The target is a carboxypeptidase regulatory-like domain-containing protein from Pseudomonadota.

Target sequence: MPQIILMQPGQPVADFGVIGTKITVAGAMVDAADHQSDSGQIVEIRHNGATAQVGGDGAYLAIIEIPPAQYSDAVYGGEGEPDTPAQRLPLDPNTLVITLWPTA

Starting minibinder sequence: QYTIDVTIDRAGLLVVIVTRGNEESTLGIPLHAFPPPITDRVRSRIRRRLSDFFNQIDVPHDDDDRILDRAREWFRND

All structures and binding effects here are computed, not measured, and may be mistaken.

Q: What does L27W do to the starting binder?

A: The design is expected to be a much weaker binder, so the start remains the parent sequence. Leu27, in the binder's third strand, only grazes the target's Phe16 and Gly17. With tryptophan there, the binder has no reliable placement on the target. The large ring may not fit where the two chains run close together.

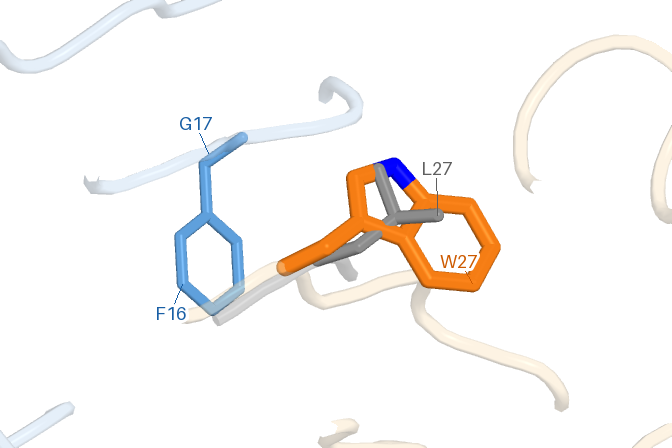
L27W beside target Phe16 and Gly17, with the old side chain in gray, the new one in orange and target residues in blue. Each close-up shows one of several predicted models, with close polar atoms joined by dashes; only those that persist from model to model count as bonds in the text.

Q: How does A11L + I57V compare with the parent sequence?

A: It comes out behind in the prediction and is dropped. In a binder loop, Ala11 rests against target Gly10, whereas leucine meets target Pro9 instead. In the binder's first helix, valine keeps Ile57's contact with target Ile19 but offers less nonpolar surface. Either the shifted loop contact or the smaller helix residue could be responsible.

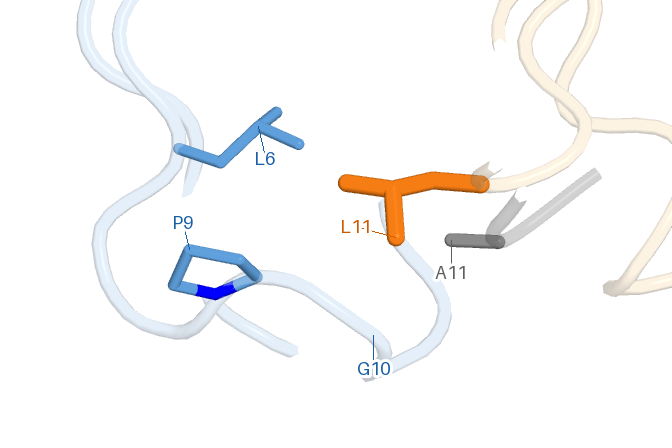
A11L with target Leu6, Pro9 and Gly10.

Q: What happens with Q56E?

A: Predicted binding is about the same, and the parent sequence stays. Gln56, in the binder's first helix, lies against target Ile19, and glutamate does likewise. The side chains are similar in length and shape, which seems to matter more to this contact than the added charge.

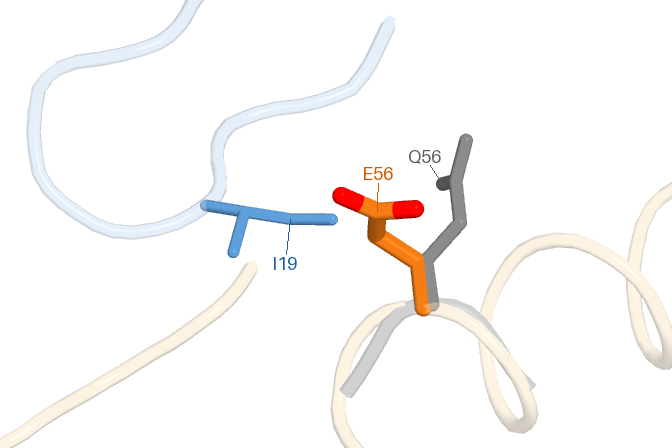
Q56E next to target Ile19.

Q: How does S25I fare?

A: This design falls far behind in the prediction and is set aside. Ser25, in the binder's third strand, touches target Ile19, but the isoleucine version gives no convincing complex. Pairing two nonpolar side chains sounds reasonable, yet isoleucine branches right next to the backbone and may need more room than this spot offers.

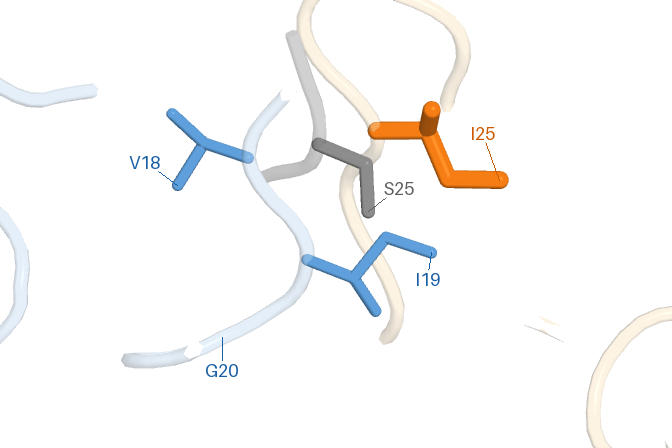
S25I alongside target Val18, Ile19 and Gly20.

Q: What is the effect of G28I?

A: A far weaker binder is expected, and the replacement is not kept. The backbone of binder Gly28 hydrogen bonds to that of target Phe16, pairing the third strand with a target strand. With isoleucine, the bound arrangement becomes uncertain. Glycine has no side chain, which probably lets the backbones approach closely.

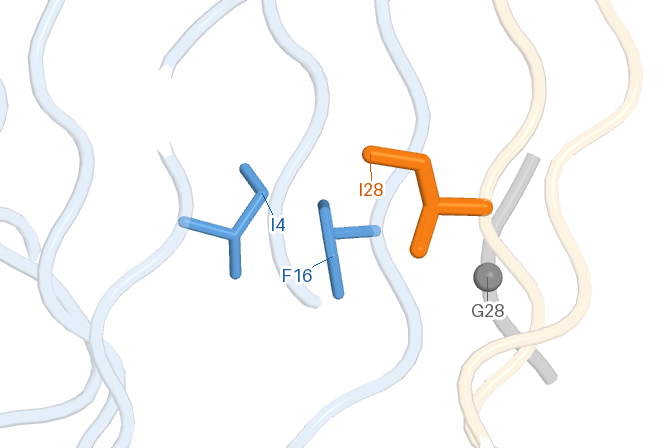
G28I near target Ile4 and Phe16.

Q: Where does L27E + G28Q land?

A: It lands far behind the parent sequence in the prediction and is dropped. Binder Leu27 brushes target Phe16 and Gly17, and binder Gly28 bonds to the Phe16 backbone, but the new design cannot be placed with confidence. A charge near a nonpolar surface and crowding at position 28 are both plausible causes, and this design cannot separate them.

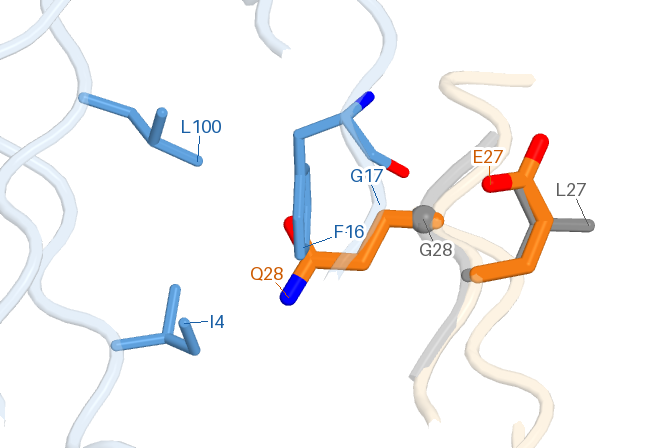
L27E + G28Q laid onto the parent's pose, with target Ile4, Phe16, Gly17 and Leu100.

Q: What about G28I + I57F?

A: The pair is expected to bind much more weakly, so neither replacement stays. The parent sequence has a backbone bond from Gly28 to target Phe16 and a contact from Ile57 to target Ile19, while this design has no dependable interface. G28I already does comparable damage alone, so the result says little about phenylalanine at binder position 57.

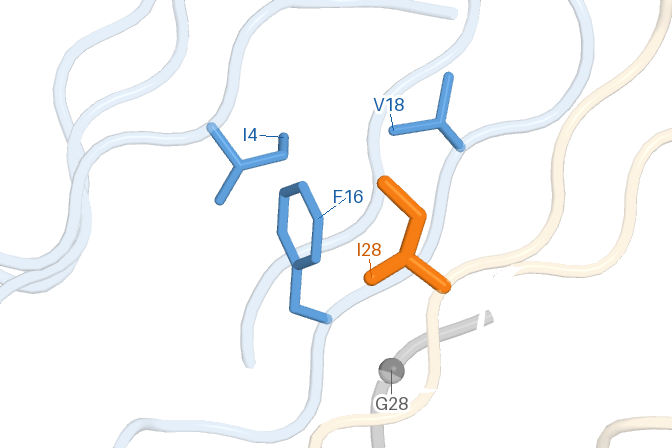
G28I among target Ile4, Phe16 and Val18.

Q: How does G28N compare?

A: It comes out far behind in the prediction, and the binder keeps Gly28. Where glycine pairs with the backbone of target Phe16, asparagine leaves the complex poorly defined. A modest polar side chain fares badly here just as a branched nonpolar one does, suggesting that the trouble is space rather than polarity.

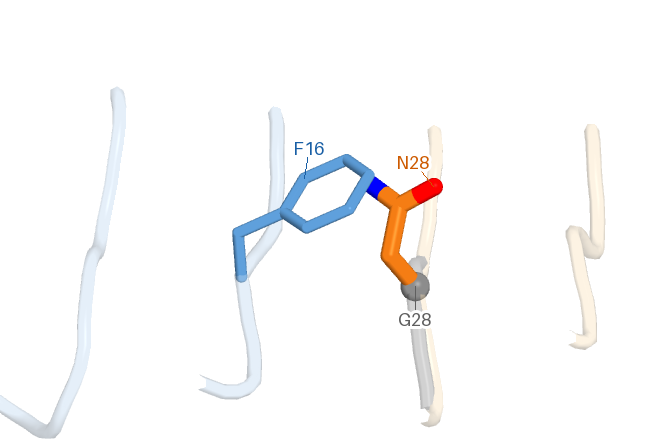
G28N laid onto the parent's pose beside target Phe16.

Q: What does H32Y change?

A: The design is expected to be a much weaker binder and is not carried forward. His32 sits in a binder loop just past the third strand and leans on target Pro12. With tyrosine, no trustworthy binding mode emerges. Aromatic rings often stack well on proline, but this larger one may crowd the target's loop.

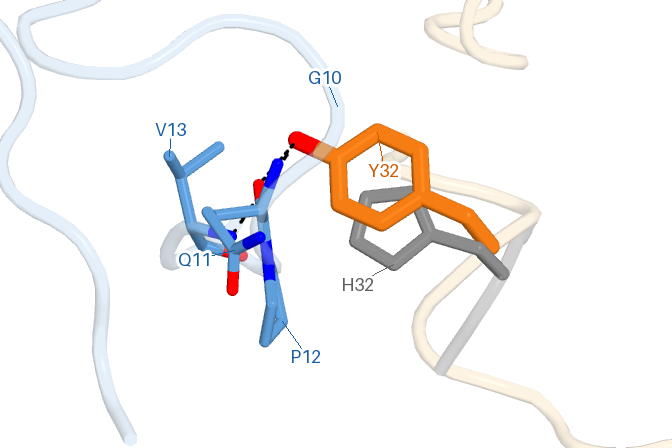
H32Y by target Gly10, Gln11, Pro12 and Val13.

Q: What happens with T26I + L27V?

A: This design comes out far ahead in the prediction and becomes the parent sequence. Binder Thr26 makes a backbone hydrogen bond with target Val18. Isoleucine keeps it and adds packing against the target's Met1, Pro2 and Val18. Binder Val27, like the leucine before it, only skims target Phe16 and Gly17. Elsewhere, target Val13 trades its contact with binder Pro30 for one with binder Leu13.

Isoleucine retains threonine's strand-friendly branching while presenting a wholly nonpolar side chain to a nonpolar patch. That is a likely source of the gain, but valine also favors strands, and neither replacement is tested alone.

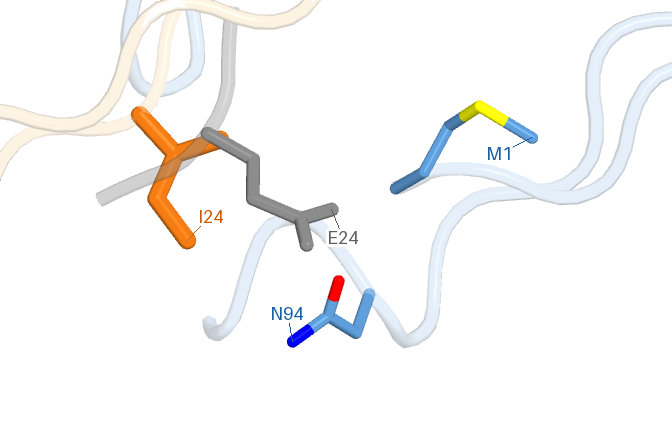
E24I with target Met1 and Asn94.



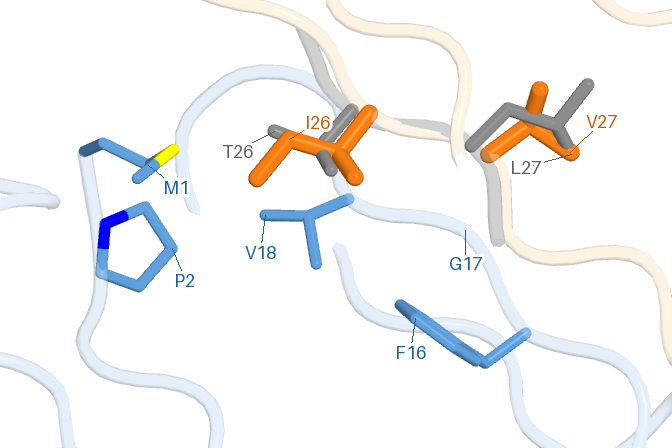
T26I + L27V with target Met1, Pro2, Phe16, Gly17 and Val18.

Q: How does E24I + F53L do, made on the starting sequence just before T26I + L27V?

A: It finishes far behind the start in the prediction and is not kept. Glu24, in the binder's third strand, hydrogen bonds to the backbone of target Met1, and Phe53, in its first helix, covers target Ile19. With both replaced, the binder's position is uncertain. Isoleucine may fit poorly, or leucine may cover Ile19 less well than the ring does.

Q: How does H32S fare on the parent sequence carrying Ile26 and Val27?

A: A stronger binder is expected, and Ser32 joins the parent sequence. Histidine lies against target Pro12, while serine hardly reaches it. Meanwhile, binder Ile26 gains a contact with target Ile4, and binder Pro30 regains target Val13. Taken with the tyrosine result, this suggests that a small loop residue lets the neighboring strand settle more snugly.

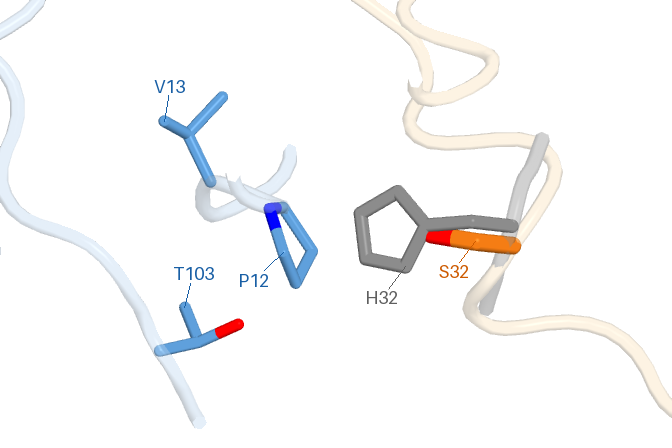
H32S near target Pro12, Val13 and Thr103.

Q: What is the effect of E24A + D78Q?

A: The design comes out ahead in the prediction, and both replacements are carried forward. Binder Ala24 gives up glutamate's hydrogen bond to the backbone of target Met1 but still touches that residue, and binder Leu13 picks up target Leu6. Position 78, at the binder's end, makes no lasting target contact as either residue. The hydrogen bond therefore looks dispensable. A small, uncharged side chain may suit Met1, although the gain cannot be assigned to alanine alone.

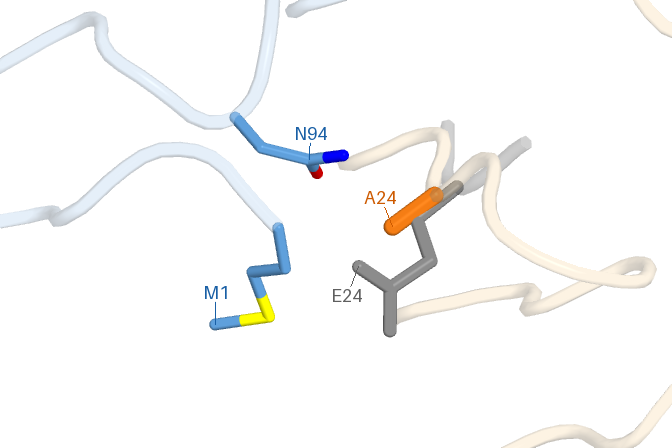
E24A beside target Met1 and Asn94.

Q: What does E23M do?

A: The prediction puts it about level with the parent sequence, which stays as it is. Glu23, in the binder's third strand, has no consistent partner on the target, whereas methionine reaches target Pro93. The contacts do not explain why this extra packing brings no gain.

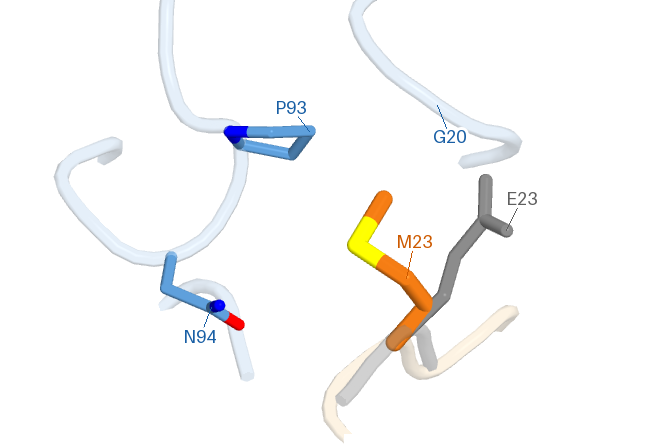
E23M with target Gly20, Pro93 and Asn94.

Q: Where does I29T + Q56N land?

A: It is expected to be a far weaker binder and is dropped. Ile29, in the binder's third strand, makes only glancing contact with target Asp15, and binder Gln56 rests on target Ile19. The new design has no well-defined bound position. Threonine could weaken the nonpolar packing that supports the strand, or the shorter asparagine could fall short of Ile19.

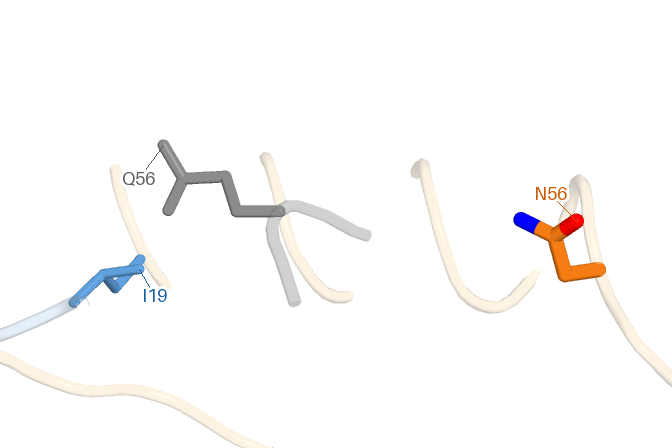
Q56N laid onto the parent's pose next to target Ile19.

Q: What about D9P + S25T?

A: The prediction places it far behind, leaving the parent sequence unchanged. Asp9, in the binder's first strand, lightly touches target Leu6 and Gly10, and binder Ser25 now only brushes target Val18 and Ile19. After the replacements, no credible complex is found. Proline lacks a backbone hydrogen bond donor and can disrupt a strand, while threonine branches as isoleucine does in S25I. Either could account for the loss.

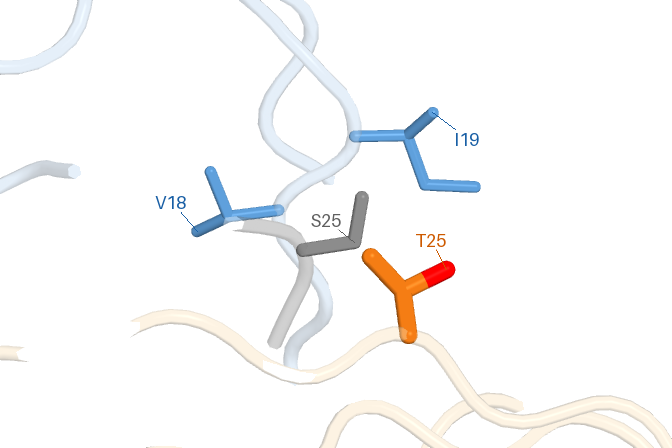
S25T alongside target Val18 and Ile19.

Q: How does I26M + R49H compare?

A: This design is expected to be a weaker binder and is not kept. Binder Met26 preserves isoleucine's contacts with target Met1, Pro2, Ile4 and Phe16 and the backbone bond to Val18, and it also lies against Val18. In the binder's first helix, His49 still touches target Asp15 but loses arginine's salt bridge to it. Binder Ser25 gains packing with target Ile19, while binder Leu13 loses target Leu6. Histidine is shorter than arginine and mostly neutral, so the lost charge pair is a plausible cause, though methionine's flexibility may also carry a cost.

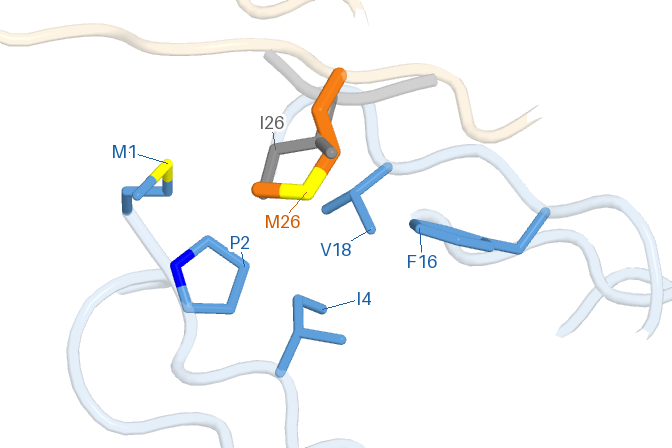
I26M among target Met1, Pro2, Ile4, Phe16 and Val18.

The best design overall carries E24A + T26I + L27V + H32S + D78Q. It has a confidently modelled interface and is expected to be a much stronger binder than the start.

Its sequence: QYTIDVTIDRAGLLVVIVTRGNEASIVGIPLSAFPPPITDRVRSRIRRRLSDFFNQIDVPHDDDDRILDRAREWFRNQ

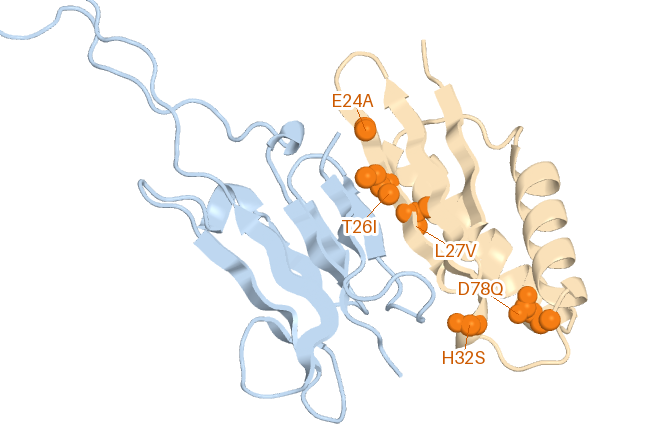
The whole final complex, with the target in pale blue, the binder in pale orange and side chains that differ from the start as orange spheres.

Against this target, the predictions favor a binder strand that pairs backbone to backbone with the target, through binder position 26 to target Val18 and binder position 28 to target Phe16. They favor glycine at 28 and, together with valine at 27, a nonpolar isoleucine at 26 to cover target Met1, Pro2, Ile4 and Phe16. Small side chains do best nearby, as with the binder's Ala24, Ser25 and Ser32.

Around that strand, the favored design sets Leu13 against target Leu6, Val13 and Phe16, and Pro30 against target Val13, Ala14 and Asp15. Its first helix surrounds target Ile19 with Phe53, Gln56 and Ile57, with glutamate serving about as well at 56, and offers the positively charged Arg49 to target Asp15.

The predictions most clearly disfavor replacing binder Gly28 or adding bulk at binder positions 25, 27 and 32. Proline in the first strand, a polar residue at 29, smaller side chains around target Ile19 and loss of the salt bridge also look risky, although each is seen only alongside another replacement.